# Reshaping a Nanobody Against a Xanthomonadales Aminotransferase

The starting design was a 119-residue nanobody, modelled against an aminotransferase from Xanthomonadales.

Target sequence: MMALYWNGRPATLQDLAVPALRNDGHFTTFQLRERAVLGLDLHLQRLDEASRALFGIGLDPDRVRASLRAAVVETGVRDATVRITVVPSALDAQVPLGLLVALSPPAEPGVGPLRLRSFVFQRDTPTIKHVGTFAQFQRQRLAREAGADDALFVDGQGEVVEGSVWNLGLWDGVTVAWPQADALRGTRERLLQAGLAALGVPQAVRPVMLAELDSGMAAFTCNARGQQLIGDVDGRALTVDPGLLALLDRALGTQPRTVVA

Starting nanobody: EVQLVESGGGLVQPGGSLRLSCAASGFTFRLEDMSWVRQAPGKGLEWVSYIMFRESNTNYADSVKGRFTISRDNSKNTLYLQMNSLRAEDTASYYCARDFGGGGFLDVWGQGTLVTVSS

In silico complex, binder last:
């Protein structure tokens, strides 16, 4: 059963009306495993930075930790997908930013390679993970209707930006390349970057042209759910290298987990 | 009305097999990712398996990997879970669920079907 907590307590219908009617918030998603979170501090930092940028109001990381702990302790879950949504609220004048903690079953990505369809598109306010996700999901739906699995976004110059709900990287067998673009720098991307550095794997951040995604290149997606290989883009096949997933798993293995409760 | 209806549960001995089915209606099943989740008596929900809308991408919880197989028939709007080599710890109510948005958030669940694995 999904659990919903508002400001550290079970949510009421009145509480849920706030995020349902006010589409003016931001969020983070992560996996809870054995009551621990990979990169929790990065998630908390992102929530504080986005709240300051959008609302001029900081979000105390200890408040977020306490709200998350309350939900985990009361439900007794050990493993879960967690979403924390931050939205302005007038329900309590002393709590101007509402926190909605949603718990659902834990998730992992599929293991097979993805087929992508490209779109010329960039999100509004692209460095913030805001709740304005209609265009991302619409393009994902269009990609699936057209026989692909998901949507890849490119800018007007043909440079790769991000996917519908993920970041991506390229692998030439030696170096991981990350697209340099106005996009969300996802927490999983940041953890992978740190982990690859810990393993001594060369990396570059540079513009990536859509045309580079061809049979001479391997590529992968990453988000809170995990990593998947990219098998083709717009009908052009890429190299599918199972060793890349193993490398990325090793990279994540170097990164700290924080016990929540 | 969006509905997911599970069936195929029952009593089975350890080492036995069952095949669960989930009939979907009220939405475009062929475009949605799906999961199986379970709840053992007195326990929280546990994710079991995931399948992408084009059944080419699957994944399994470590506790069931190699024993359970998820599949789907988009022409029949039906999700399946083949459960082999069943163990007492597989005793649970099994739910099929729609997996929204690629982030693992399950937004529609069925009523569940009970699987009991007992000597």

Residues are numbered sequentially along each chain, not by an antibody scheme. All structures and binding outcomes here were computed, and none was measured.

The nanobody's CDR2 loop lay along the target's Pro109 to Leu114 stretch, while framework residues covered target Pro105. Binder Arg30, Asp33, Arg54 and Asp99 formed salt bridges with target Glu145, Arg144, Asp149 and Arg225, respectively. Each step swapped binder residues in the incumbent, the best design up to that point, and was judged against it.

## Step 1

Met52 to Phe in CDR2, with Gly104 to Asp in CDR3, was predicted to destabilize the complex. Phe52 kept methionine's packing against target Leu114 and Asp149 and added Gln228. Where glycine had only grazed the surface, Asp104 hydrogen-bonded to target Thr29 and paired with Arg83. These gains did not explain the setback, and both swaps were dropped.

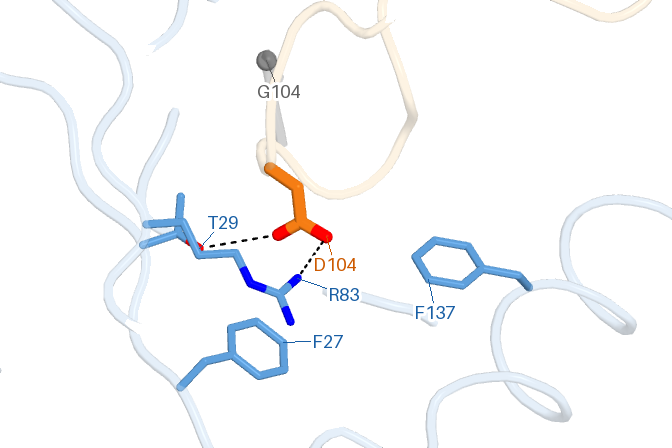
Gly104 to Asp near target Thr29 and Arg83, with the old binder laid onto the new pose, the old side chain gray, the new one orange and target residues blue. The close-ups each come from a single predicted structure, whose polar contacts are dashed; the text counts only contacts that most of the models share.

## Step 2

Gly103 to Glu, in CDR3, came out ahead in the prediction. Glycine had scarcely reached the target, whereas glutamate formed a salt bridge with target Lys129, hydrogen-bonded to Thr29 and lay against Val165. Binder Gly104 also gained a backbone hydrogen bond to target Thr81. A long acidic side chain apparently suited this polar site, and Glu103 joined the incumbent.

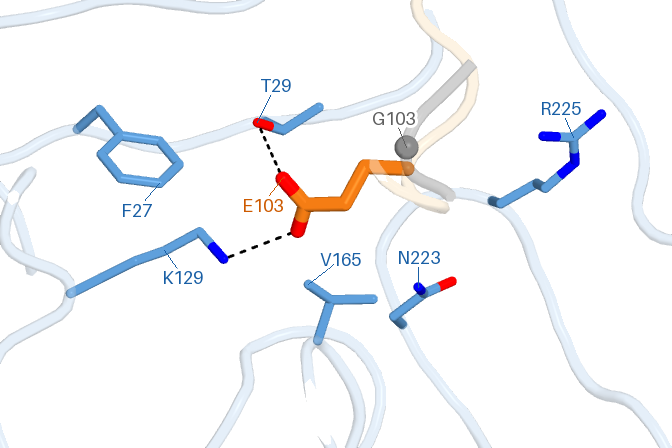
Gly103 to Glu, with target Thr29, Lys129 and Val165.

## Step 3

Met52 to Thr and Asp99 to Ile together fell far behind in the prediction. The shorter Thr52 lost contact with target Leu114 and Asp149, and uncharged Ile99 gave up the salt bridge to target Arg225. Either loss could have been costly, and neither swap was kept.

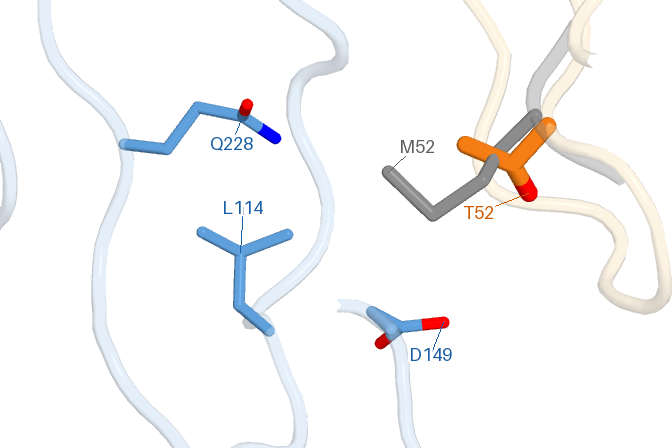
Met52 to Thr, with target Leu114, Asp149 and Gln228.

## Step 4

Asn57 to Met in CDR2, with Gly102 to Ser in CDR3, was predicted to destabilize the complex greatly. Met57 rested on the target loop but lost asparagine's hydrogen bonds to the backbone of Val111 and Gly112. Ser102 lacked glycine's backbone bond to target Asn223. The pair was discarded.

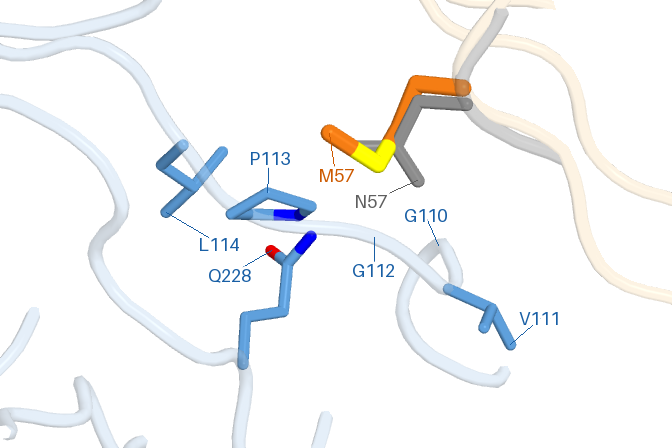
Asn57 to Met, with target Gly110 through Leu114.

## Step 5

Asn57 to Phe, alone, came out behind in the prediction and was rejected. The ring lay against target Gly112, Pro113 and Asp149 but could not replace the hydrogen bonds. Exposed backbone probably needed a polar partner more than a hydrophobic cover.

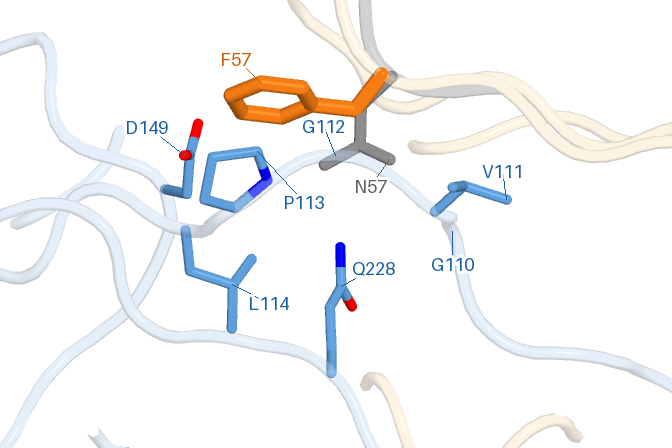
Asn57 to Phe, with target Gly112, Pro113 and Asp149.

## Step 6

Ser35 to Gly in CDR1, combined with Asn57 to Thr, finished far behind in the prediction. Gly35 lost a marginal contact with target Arg225, and Thr57 only brushed target Gly112. Threonine, though polar, was perhaps too short to bond to that backbone. The incumbent stood.

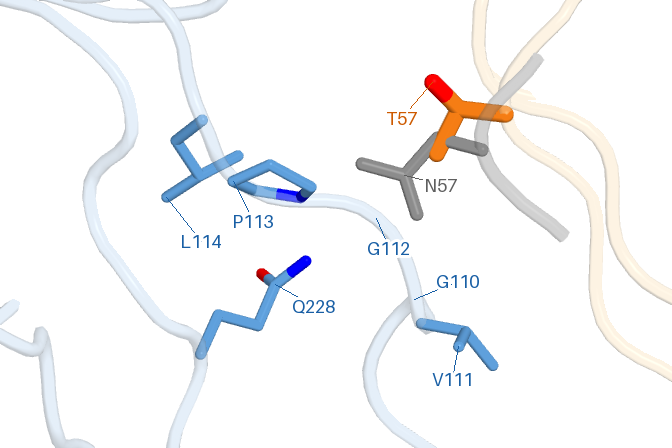
Asn57 to Thr, with target Val111 and Gly112.

## Step 7

Two CDR2 swaps, Phe53 to Trp and Asn57 to Asp, were predicted to stabilize the complex. Trp53 stayed against target Arg144 and Asp149, reached Gly147 and added a hydrogen bond to Asp149. Asp57, similar in shape to asparagine, preserved the bonds to the target's Val111 and Gly112 backbone. Both were carried forward, though their contributions could not be separated.

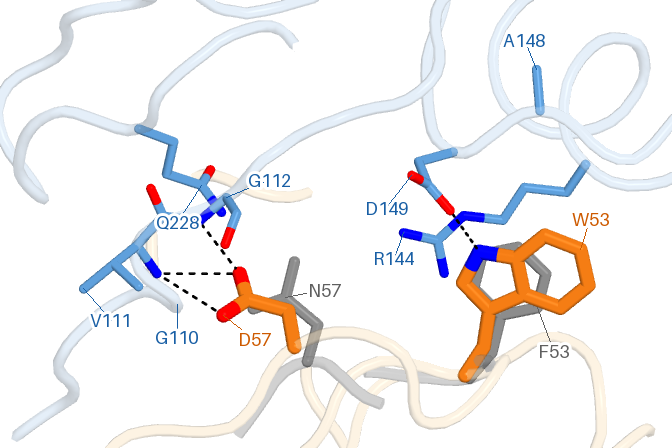
Asn57 to Asp and Phe53 to Trp, with target Val111, Gly112, Arg144 and Asp149.

## Step 8

Arg54 to Asn, in CDR2, was predicted to destabilize the complex. The swap removed a positive charge near target Arg115, but reduced the salt bridge with target Asp149 to a hydrogen bond and lost packing against both. Those interactions seemingly outweighed any repulsion, so Arg54 stayed.

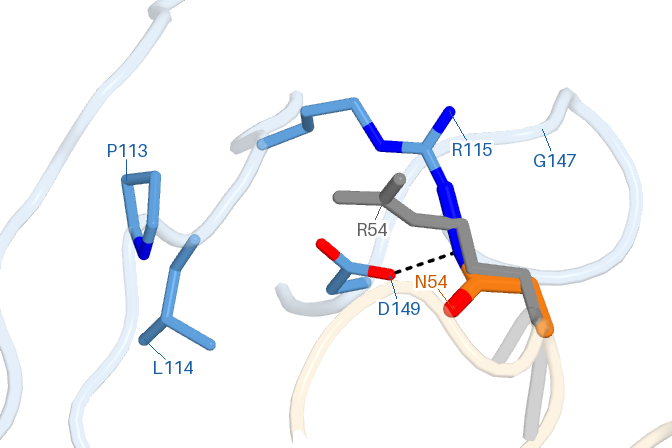
Arg54 to Asn, with target Arg115 and Asp149.

## Step 9

Arg54 to Asn, now with Phe105 to Trp in CDR3, came out behind in the prediction. Trp105 extended phenylalanine's contacts with target Met1 and Ser104 to Thr81, Arg83 and Ala102. The salt bridge to target Asp149 was again missing, which may have masked any benefit. Neither swap was retained.

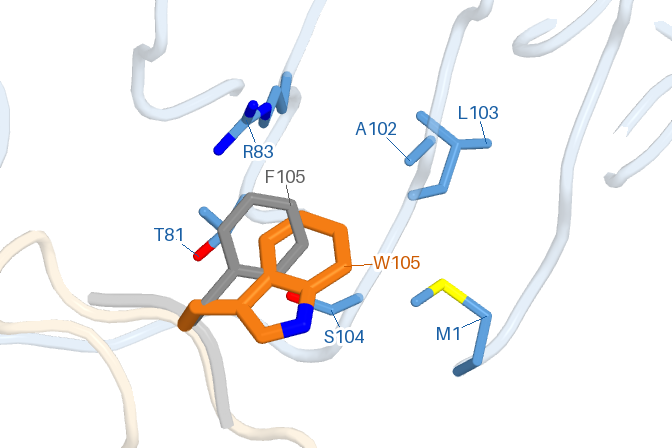
Phe105 to Trp, with target Met1, Thr81, Arg83, Ala102 and Ser104.

## Step 10

Trp53 to Phe, Asp99 to Glu and Phe105 to Trp together came out ahead in the prediction. The restored Phe53 lost tryptophan's hydrogen bond but still lay against target Arg144 and Asp149. Glu99 maintained the salt bridge to target Arg225. Trp105 left target Met1 and spread across Arg83, Ala102, Leu103 and Ser104, a strand surface that plausibly suited a broader ring. All three entered the incumbent, with the credit undivided.

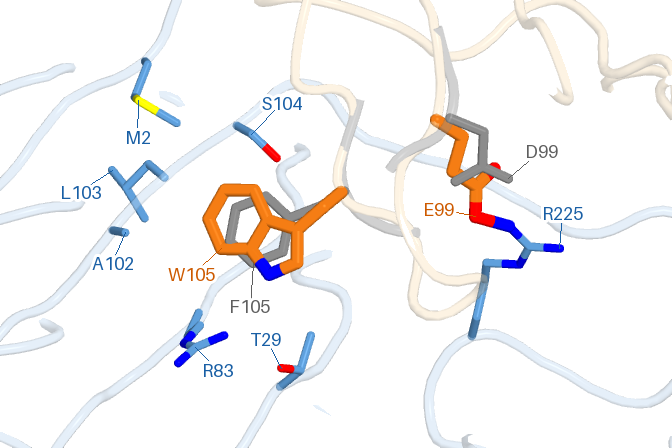
Phe105 to Trp and Asp99 to Glu, with target Arg83, Ala102 through Ser104, and Arg225.

## Step 11

Tyr50 to Phe in CDR2, with Leu106 to Ile in CDR3, left the prediction about level and was not adopted. Phe50 covered target Pro109 and Gly110 as tyrosine had, suggesting that the hydroxyl was dispensable. Ile106 kept target Pro105 but lost Ala107.

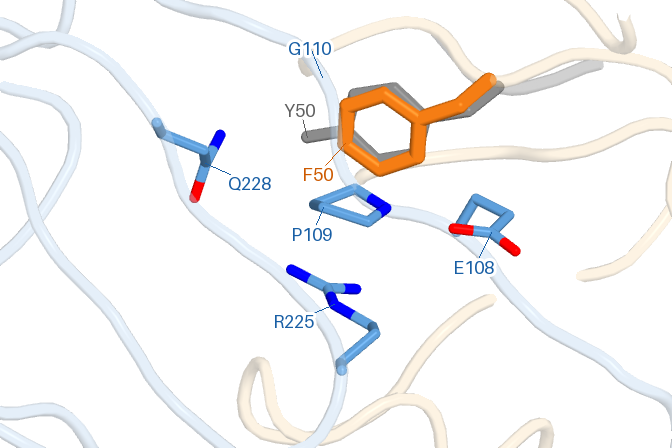
Tyr50 to Phe, with target Pro109 and Gly110.

## Step 12

Leu31 to Asn in CDR1, with Tyr50 to Ser, was predicted to destabilize the complex severely. Asn31 kept the backbone hydrogen bond to target Arg144 but lost leucine's packing there. Little Ser50 no longer reached target Pro109 or Gly110, and several neighboring contacts lapsed. Both swaps were dropped.

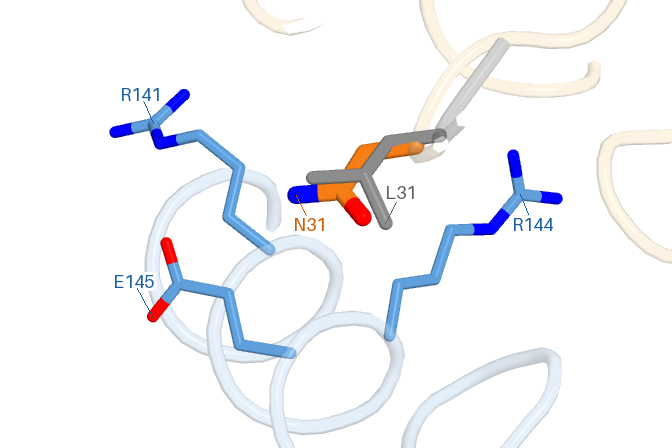
Leu31 to Asn, with target Arg141, Arg144 and Glu145.

## Step 13

Asp33 to Asn in CDR1, with Arg54 to Leu, trailed far behind in the prediction. Asn33 barely reached target Arg144, and Leu54 retained only its contact with target Arg115. Losing the salt bridges to both Arg144 and Asp149 was the likely cause, and the incumbent remained.

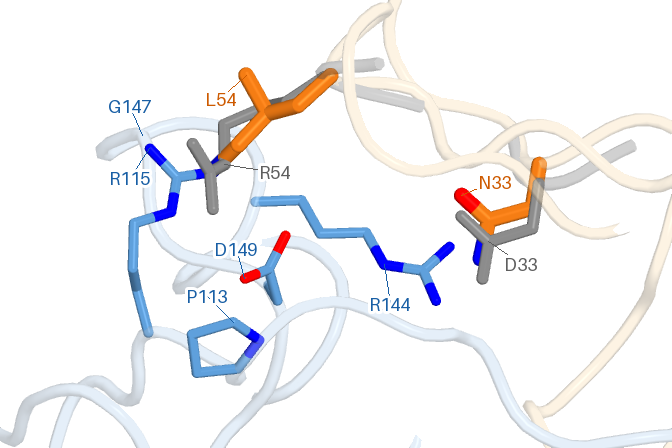
Arg54 to Leu and Asp33 to Asn, with target Arg115, Arg144 and Asp149.

## Step 14

Leu31 to Asp made little difference to predicted stability and was not kept. Like asparagine, aspartate preserved the backbone bond to target Arg144 without leucine's packing. This tolerance suggested that step 12 had suffered mainly from losing the binder's Tyr50 ring.

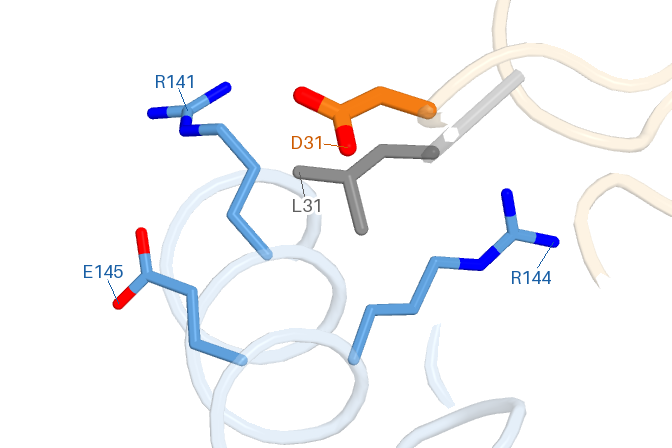
Leu31 to Asp, with target Arg141, Arg144 and Glu145.

## Step 15

Gly104 to Leu came out behind in the prediction. Leucine touched target Arg225, but the backbone bond to target Thr81 disappeared, as did binder Trp105's contact with target Leu103. A side chain here may have displaced the loop, and glycine was retained.

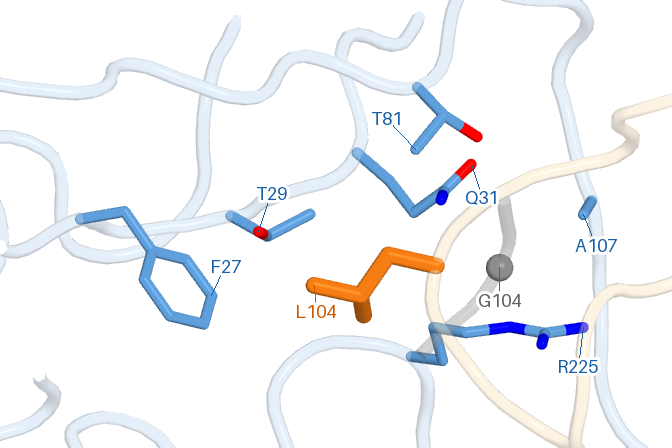
Gly104 to Leu, with target Thr81 and Arg225.

## Step 16

Leu31 to Asn, Asn59 to Leu in CDR2 and Gly104 to Tyr were together predicted to destabilize the complex greatly. Asn31 again kept only its backbone bond. Leu59 traded a hydrogen bond to the target's Pro109 backbone for contact with Glu108. Tyr104 leaned on target Arg225, while binder residues 101, 102 and 104 lost their backbone bonds to target Gln140, Asn223 and Thr81, consistent with a disturbed CDR3. None was adopted.

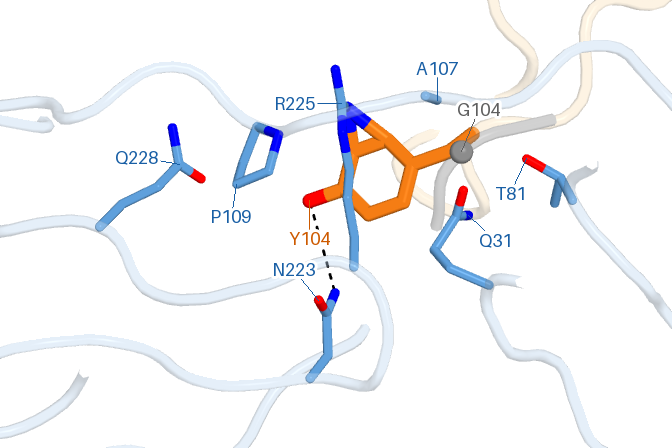
Gly104 to Tyr, with target Thr81, Asn223 and Arg225.

## Step 17

Tyr50 to His, with Phe100 to Leu and Gly101 to Asp in CDR3, came out far behind in the prediction. His50 bonded to the target's Glu108 backbone and kept Pro109, but lost Gly110. Leu100 gave up the aromatic contact with target Phe137. Asp101 touched that ring instead, probably a poor match for a charge, and lacked glycine's bond to target Gln140. All three were discarded.

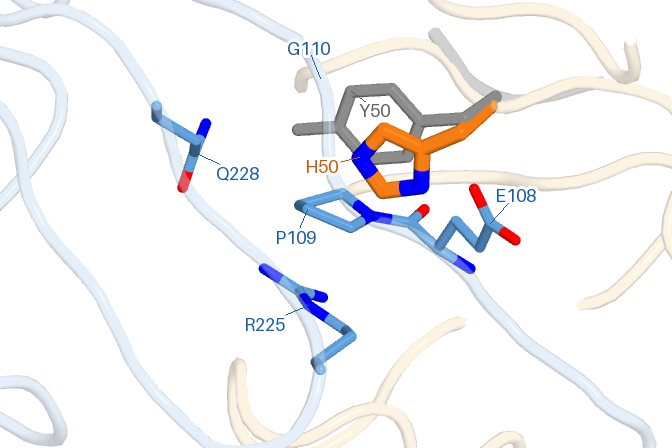
Tyr50 to His, with target Glu108, Pro109 and Gly110.

## The resulting design

The best design was that of step 10, which differed from the start by Asn57 to Asp, Asp99 to Glu, Gly103 to Glu and Phe105 to Trp. It came out far ahead of the starting nanobody in the prediction, with a confidently modelled interface.

Final nanobody: EVQLVESGGGLVQPGGSLRLSCAASGFTFRLEDMSWVRQAPGKGLEWVSYIMFRESDTNYADSVKGRFTISRDNSKNTLYLQMNSLRAEDTASYYCAREFGGEGWLDVWGQGTLVTVSS

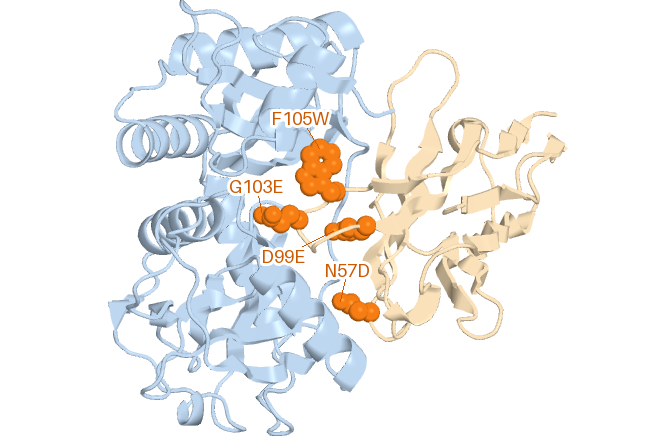
The whole final complex, with the target pale blue, the binder pale orange and the side chains that differ from the start as orange spheres.

## What the target wants

The predictions favored complementary charges: acids at binder positions 33, 99 and 103, facing target Arg144, Arg225 and Lys129, and arginine at 54, facing target Asp149. Glu103 was the only gain isolated to one swap. At binder position 57, they favored aspartate or asparagine, able to hydrogen-bond to the target's Val111 and Gly112 backbone.

The preferred designs placed aromatic rings at binder position 50 over target Pro109 and Gly110, at 53 against Arg144, at 100 against Phe137, and at 105 across the strand surface around Ser104. They also kept binder Met52 and Asn59 and the hydrophobic framework over target Pro105, while position 31 tolerated an acid in place of leucine.

The predictions argued against neutralizing salt bridges, putting small residues at binder positions 50 or 52, and trading hydrogen bonds for bulk at 57. They also favored leaving binder glycines 101, 102 and 104 in place, where their backbone could bond to the target, although only 104 was tested alone.